The target is ribosome-binding factor A from Eggerthellaceae, a bacterial protein that helps the small ribosomal subunit mature. The site spans strands and loops together with neighbouring helices, one of which presents both hydrophobic and charged side chains.

Target sequence: MKKTNRKVDEQAKVEISNILMFEVSDPRLQFVTITGCKVSFDRAYAEVFYTTTPDNYADAEIALGKAKGHIRSVMARNLDWKKAPELRFRLDETIDNAVRIENQIESERERFGYDSEESEEGEL

The starting design is a two-helix minibinder of 67 residues: MTARELYDEADRLMDAVLATYENIKRLMEGGSGASAEVIAANVRNMLRQYRIAERLLEETIRRLEAQ

Modelled complex:
């Protein structure tokens, strides 16, 4: 699914975010942020991208899997769509990718003996 | 890795930061029932993401200036 309708994607993102915040009580979902959504043109399925805290990845995956039927049902009631899409939750890997890039930069500095200009990686 | 690649990664990370910020706004304004601890954890996570983006952008500057 390469190209989608931006307005439809944003509508789904906002609706799913609100459902997670207000209509699901599973505590494992309190740390989940929806970062993007891509709804197929026929609205048969949606890829739903999320982040969470580093220590919540496994719990979030399980909790989203259990909640997606309920989320889909609420979407069907709240959106003026002919049908609600099947939800496919996917981890947004942007943060992990960025951490790997930082580590690569730091390794390059250590190899060449450069002074580290930003020593803030240790804050985590 | 090029300065352009570093910038692109920081740009994608800022999208995640903004999504987290929007979520925090809804928690603060809505009747979500979220505890202060949950909200604070979301703010800390957003700040962690933001600081990574800041460091990538600083390295972007260094690589552009080294050309």
């Amino acid at each position: 699914m390469k190209k989608t309708n931006r307005k439809v994607d944003e509508q789904a993102k906002v609706e799913i975010s609100n459902i997670l915040m207000f209509e699901v009580s599973d505590p494992r979902l309190q740390f989940v942020t929806i970062t993007g959504c891509k709804v197929s043109f026929d609205r048969a399925y949606a890829e739903v991208f999320y982040t969470t805290t580093p220590d919540n990845y496994a719990d979030a995956e399980i909790a989203l899997g259990k909640a997606k039927g309920h989320i889909r049902s609420v979407m069907a009631r709240n959106l003026d769509w002919k049908k609600a899409p099947e939800l496919r939750f996917r981890l947004d890997e942007t943060i992990d990718n960025a951490v790997r890039i930082e580590n690569q930069i730091e390794s390059e500095r250590e190899r060449f003996g450069y002074d580290s200009e930003e020593s803030e990686e240790g804050e985590l | 890795m090029t300065a352009r690649e570093l910038y692109d990664e920081a740009d994608r990370l800022m999208d995640a930061v903004l999504a987290t910020y929007e979520n925090i706004k809804r928690l603060m304004e809505g009747g979500s029932g979220a505890s202060a601890e949950v909200i604070a954890a979301n703010v800390r996570n957003m700040l962690r993401q933001y600081r990574i983006a800041e460091r990538l952008l600083e390295e972007t500057i260094r690589r552009l200036e080294a050309q």

Every structure and outcome here is a prediction, with no experimental measurement behind it. Each design makes substitutions in the current lead, the best binder so far.

## Binder Leu13

Suppose the starting design acquires p.Leu13Val: which way would predicted binding move? Upward, most likely, and this becomes the current lead. On the binder's first helix, leucine touches target Thr94 and Ile95, while valine keeps only Ile95. The smaller hydrophobic side chain may fit more comfortably, though the contacts alone don't explain the gain.

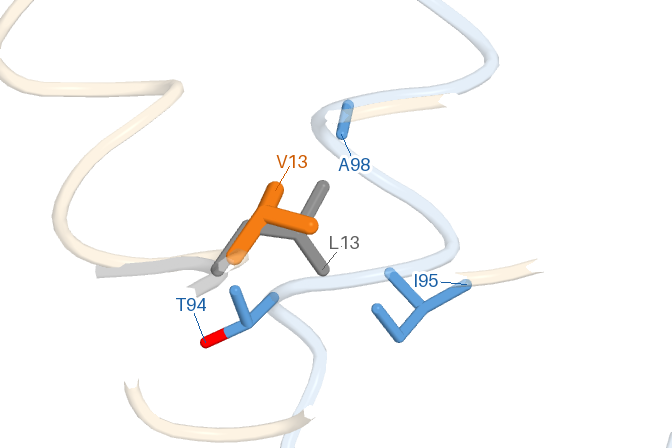
Substitution p.Leu13Val near target Thr94, Ile95 and Ala98, with the old side chain gray, the new one orange and target residues blue. The close-ups each come from a single predicted structure, whose polar contacts are dashed; only those that persist from model to model count as bonds in the text.

## Binder Arg12 and Arg63

Does p.Arg12Pro + p.Arg63Asn do anything to binding at all? Yes, it is predicted to weaken it. Binder Pro12 sits against target Thr94, which arginine only grazed, but Asn63 loses the salt bridge to target Glu108. Proline may also distort the first helix, so either substitution could be responsible.

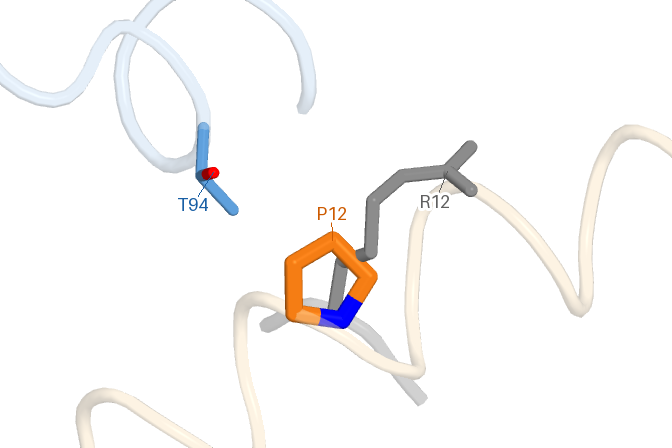
Substitution p.Arg12Pro beside target Thr94.

## Binder Arg62

Judge the p.Arg62Lys variant: does predicted binding drop? No, it holds steady, and the current lead stays. Both side chains put a positive charge on the second helix near target Arg109, so any repulsion presumably remains.

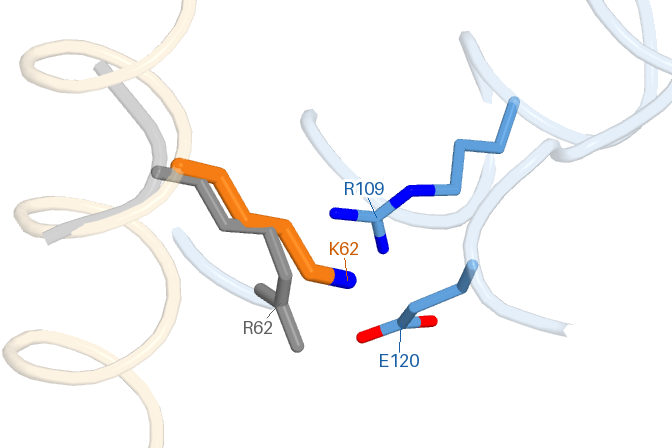
Substitution p.Arg62Lys with target Arg109 and Glu120.

## Binder Met1

If the current lead acquires p.Met1Ile, where does modelled binding go? Downward, most likely. At the binder's N-terminus, either residue rests against target Ile101. Flexible methionine may adapt better than branched isoleucine, but the contacts reveal no clear cause.

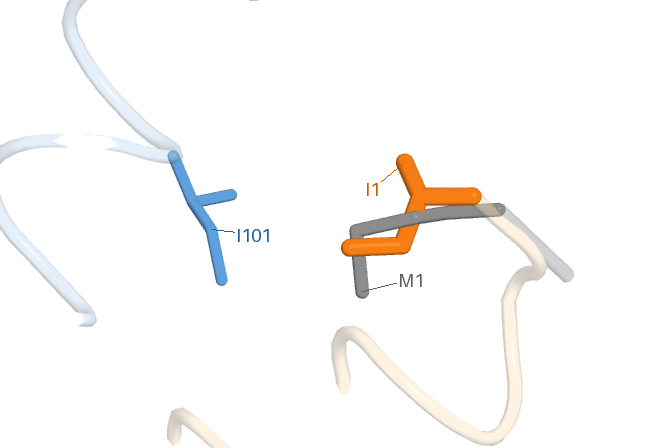
Substitution p.Met1Ile beside target Ile101.

## Binder Arg26

Does p.Arg26Ala make any difference? Not really; the prediction is neutral, and it is not kept. This first-helix position gives up a hydrogen bond to target Asn18, keeps target Met21 and adds neighbouring Phe22. Hydrophobic contact may offset the polar loss.

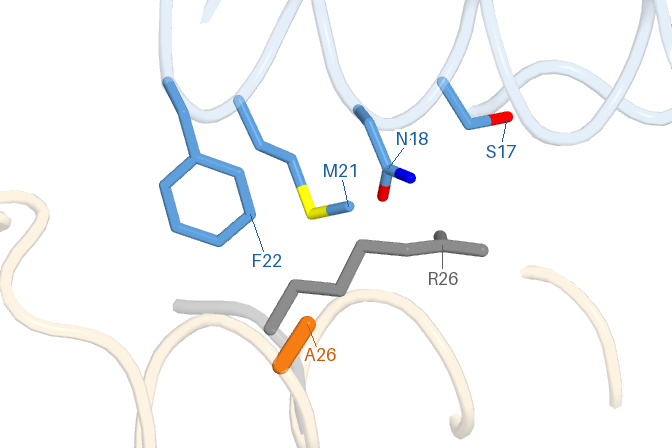
Substitution p.Arg26Ala with target Ser17, Asn18, Met21 and Phe22.

## Binder Ile52 and Arg62

Consider p.Ile52Asn + p.Arg62Tyr: does computed binding drop? Yes, sharply. On the second helix, Ile52 lies against target Ala98 and Glu102, whereas asparagine only skims target Val99 and Glu102. Tyrosine removes the like charge near target Arg109 but finds no lasting contact. Lost hydrophobic packing is a plausible cause, though the pair cannot establish that.

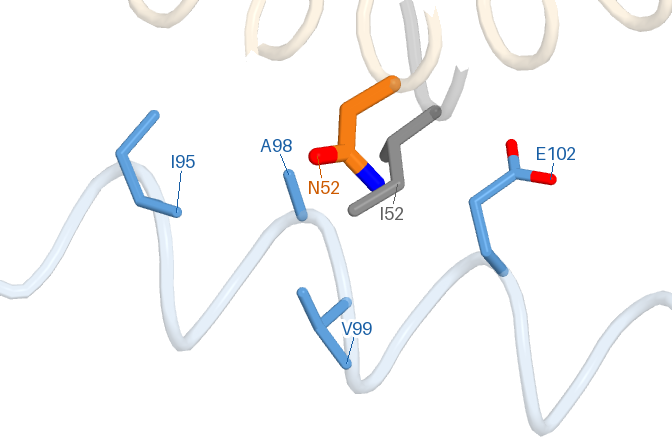
Substitution p.Ile52Asn among target Ile95, Ala98, Val99 and Glu102.

## Binder Leu56

Imagine adding p.Leu56Phe: which direction would binding take? Downward, the prediction says. Phenylalanine on the second helix presses against target Ala98, Ile101 and Glu102, which leucine only brushes. However, binder Glu9 loses its hydrogen bond to the target Ala98 backbone, and binder Ile52 loses target Glu102. The ring may crowd its neighbours.

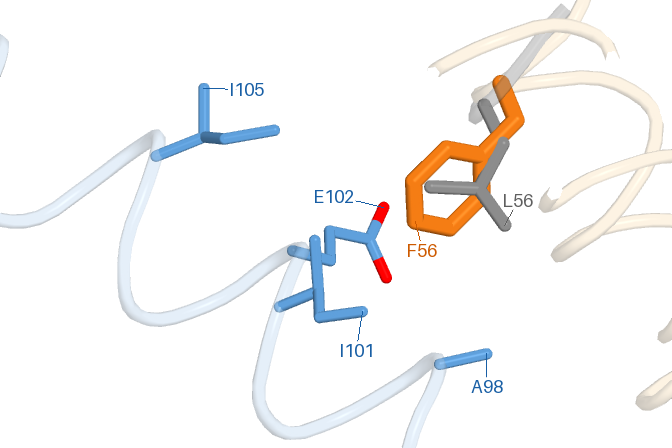
Substitution p.Leu56Phe facing target Ala98, Ile101, Glu102 and Ile105.

## Binder Arg55

Does p.Arg55Leu affect binding at all? Yes, it is expected to weaken it. Leucine still reaches target Glu102 from the second helix but cannot form arginine's salt bridge, and binder Ile52 loses contact with that glutamate. The charge pairing appears to matter.

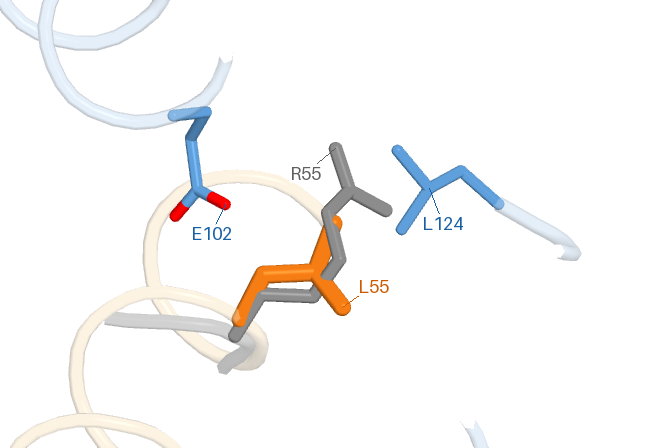
Substitution p.Arg55Leu with target Glu102 and Leu124.

## Binder Leu6

Judge p.Leu6Gln: does predicted binding fall? Yes, it falls. Both side chains only graze target Ile101 and Ile105, and binder Asn23 even gains a hydrogen bond to target Thr33. The contacts leave this unexplained; perhaps a hydrophobic residue here steadies the binder's first helix.

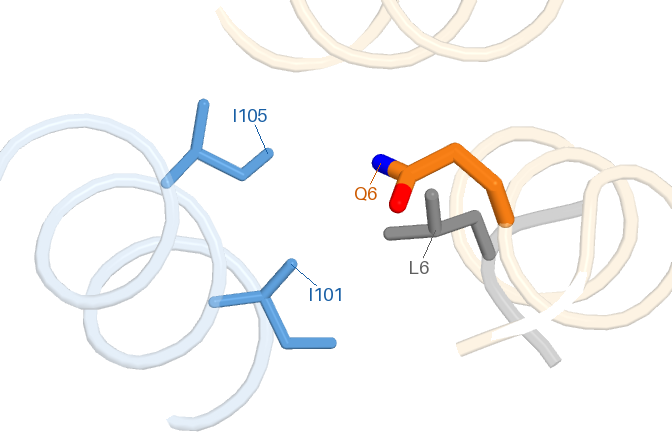
Substitution p.Leu6Gln near target Ile101 and Ile105.

## Binder Leu27 and Ile52

Suppose the current lead takes on p.Leu27Ile + p.Ile52Arg: where would modelled binding move? Far downward, most likely. Binder position 27 keeps its contact with target Met21. Arg52 forms a salt bridge with target Glu102 and touches Val99, but leaves target Ala98, as does binder Glu9. Arginine is the more drastic change, though this design alone cannot assign blame.

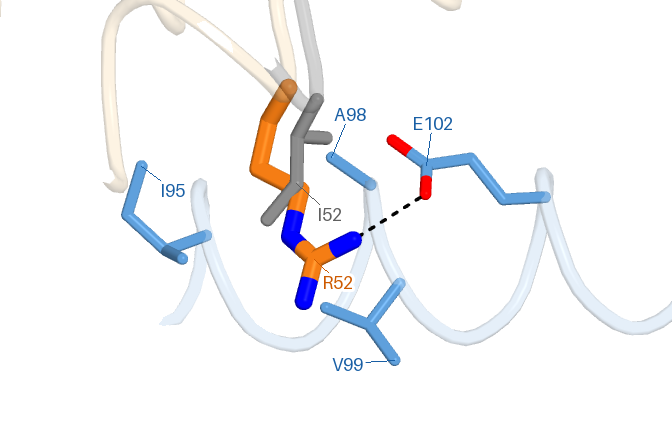
Substitution p.Ile52Arg, from the pair, with target Ile95, Ala98, Val99 and Glu102.

## Binder Ile52

Does p.Ile52Arg do anything by itself? Yes, it greatly weakens predicted binding. The salt bridge to target Glu102 forms again, but contact with target Ala98 goes, as do hydrogen bonds from binder Glu9 and Asn42 to the target backbone. Together with the asparagine design, this suggests that the position needs a compact hydrophobic side chain, whose fit a charge pair cannot replace.

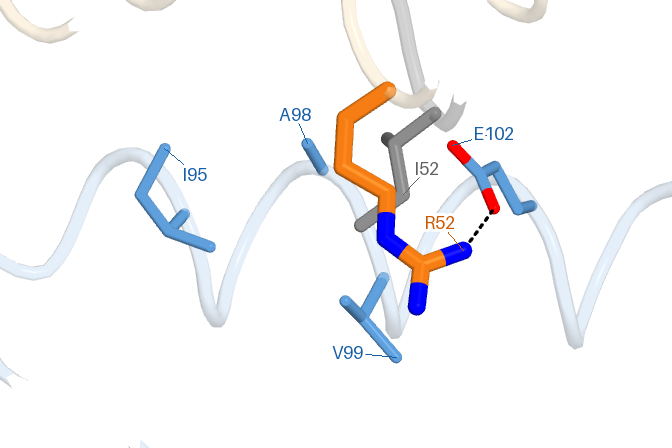
Substitution p.Ile52Arg alone among target Ile95, Ala98, Val99 and Glu102.

## Binder Ala34 and Arg62

Consider p.Ala34Glu + p.Arg62Glu: does expected binding drop? Yes, it drops. Binder Glu62 turns a like-charge pairing into a salt bridge with target Arg109, while Glu34, in the binder's loop, loses alanine's faint contact with target Gln30. These contacts don't explain the decline, and the two effects cannot be separated.

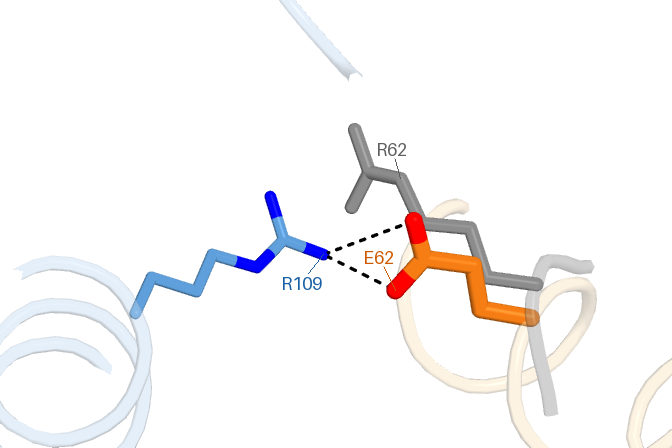
Substitution p.Arg62Glu beside target Arg109.

## Binder Thr20 and Asn45

If the current lead acquires p.Thr20Glu + p.Asn45Ser, which way does computed binding go? Probably downward. Glu20 on the first helix gains a hydrogen bond to target Thr33, but Ser45 on the second nearly loses target Thr53. The cost could come from partly burying a charge, from shortening a side chain, or both.

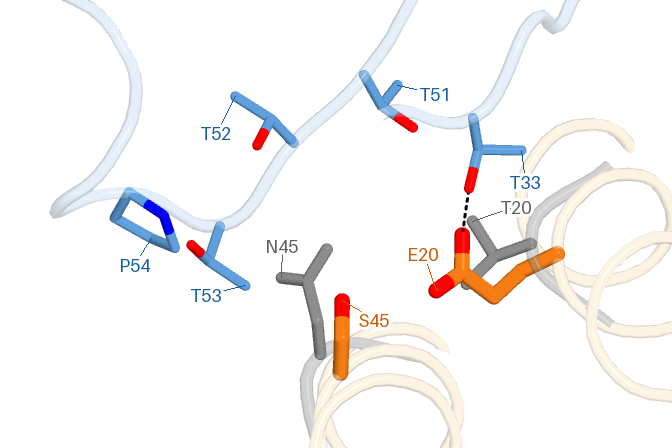
Substitutions p.Thr20Glu + p.Asn45Ser with target Thr33, Thr51, Thr52, Thr53 and Pro54.

## Binder Glu9 and Asn42

Does p.Glu9Asn + p.Asn42His change binding at all? Not really; it is predicted to be neutral and is set aside. Binder Asn9 keeps target Ile101 but loses both packing and hydrogen bonding with Ala98. Binder His42 preserves the hydrogen bond to the target Gln30 backbone and adds contact with Phe31. Loss and gain may cancel.

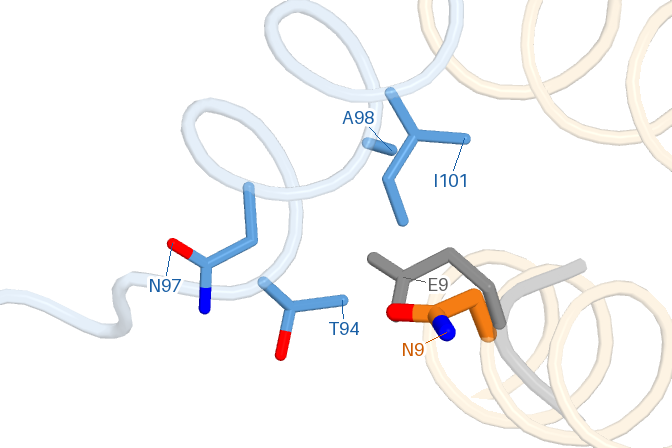
Substitution p.Glu9Asn near target Thr94, Asn97, Ala98 and Ile101.

## Binder Arg26 and Leu27

Judge p.Arg26Gln + p.Leu27Lys: does predicted binding drop? No, it climbs, and both substitutions join the current lead. These first-helix positions still touch target Met21. Gln26 lacks arginine's hydrogen bond to target Asn18, Lys27 gains one to the target Gln30 backbone, and binder Asn42 picks up target Phe31. Lysine can pack with its carbon chain while its tip bonds, which may help, but the credit belongs to the pair.

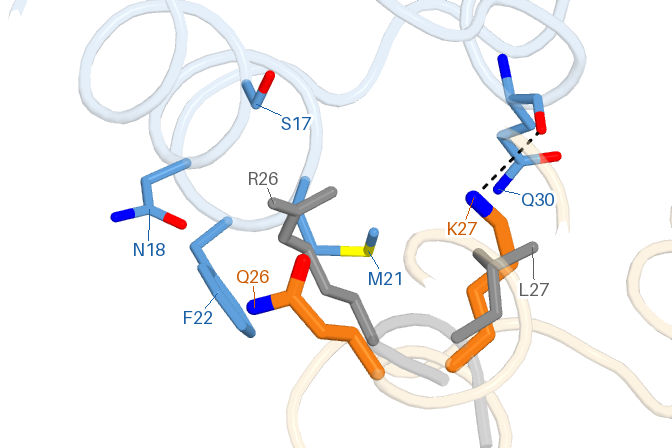
Substitutions p.Arg26Gln + p.Leu27Lys with target Ser17, Asn18, Met21, Phe22 and Gln30.

## Binder Ala16

Imagine the current lead with p.Ala16Val: where would modelled binding move? Upward, most likely, so valine is carried forward. Alanine scarcely reaches target Ile95 from the first helix, whereas valine meets target Thr35, Thr51, Thr94 and Ile95. Its extra methyl groups seem to fill a gap between the target's strands and helix. Elsewhere, binder Gln26 gains target Phe22, while binder Ile52 loses target Glu102.

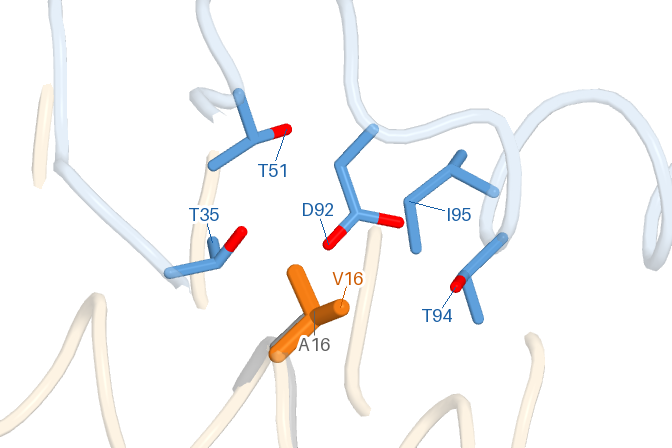
Substitution p.Ala16Val among target Thr35, Thr51, Asp92, Thr94 and Ile95.

## Binder Leu6 and Arg63

Does p.Leu6Ile + p.Arg63Leu do anything? Not really; predicted binding stays level, and the current lead stands. Binder Ile6 keeps a light touch on target Ile105, while Leu63 makes no stable contact. Position 6 stays hydrophobic, and Arg63 by now only brushes target Ile105 and Glu108, so there may be little to lose.

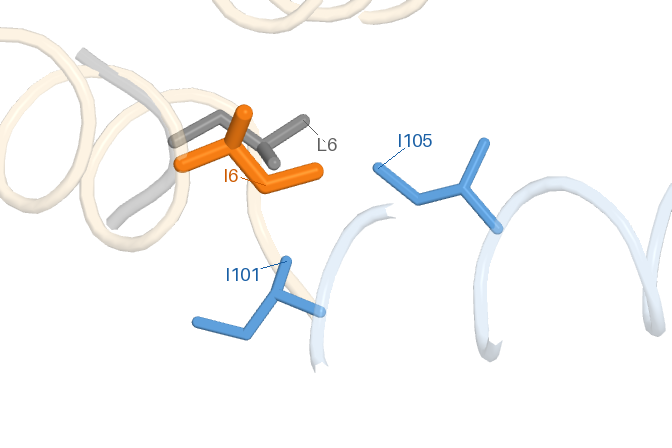
Substitution p.Leu6Ile near target Ile101 and Ile105.

## What the target wants

The best design carries p.Leu13Val + p.Ala16Val + p.Arg26Gln + p.Leu27Lys. It ranks far above the start in predicted binding, with a confidently modelled interface.

Its sequence: MTARELYDEADRVMDVVLATYENIKQKMEGGSGASAEVIAANVRNMLRQYRIAERLLEETIRRLEAQ

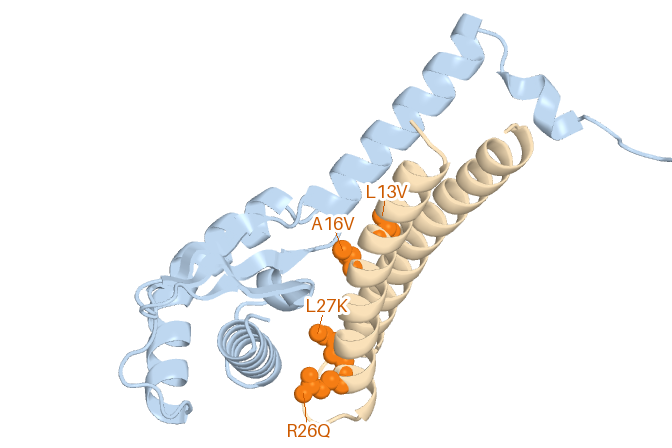
The final complex, with the target pale blue, the binder pale orange and side chains that differ from the start as orange spheres.

On the binder's first helix, the predictions favor valines at 13 and 16 near target Ile95, with Val16 also reaching the strand threonines. They favor binder Gln26 and Lys27 together beside target Met21, although the hydrogen bonds vary: the final model shows Gln26 bonding to target Asn18, and Lys27 without its backbone bond. Binder Val38, Ala41 and Asn42 cover target Phe31, and binder Asn45 meets target Thr53.

Along the target helix bearing Ile101 and Glu102, the predictions favor binder Met1, a hydrophobic residue at 6, Leu56 and Ile52, even though the last has no firm target contact in the final model. They also favor binder Arg55 paired with target Glu102. Binder Glu59 bridges to target Arg109, but is untested.

They argue against arginine, and probably other polar residues, at binder position 52, and against phenylalanine at 56, glutamine at 6 or losing the charge at 55. A new salt bridge is no guarantee of better predicted binding, particularly when it comes at the expense of hydrophobic fit.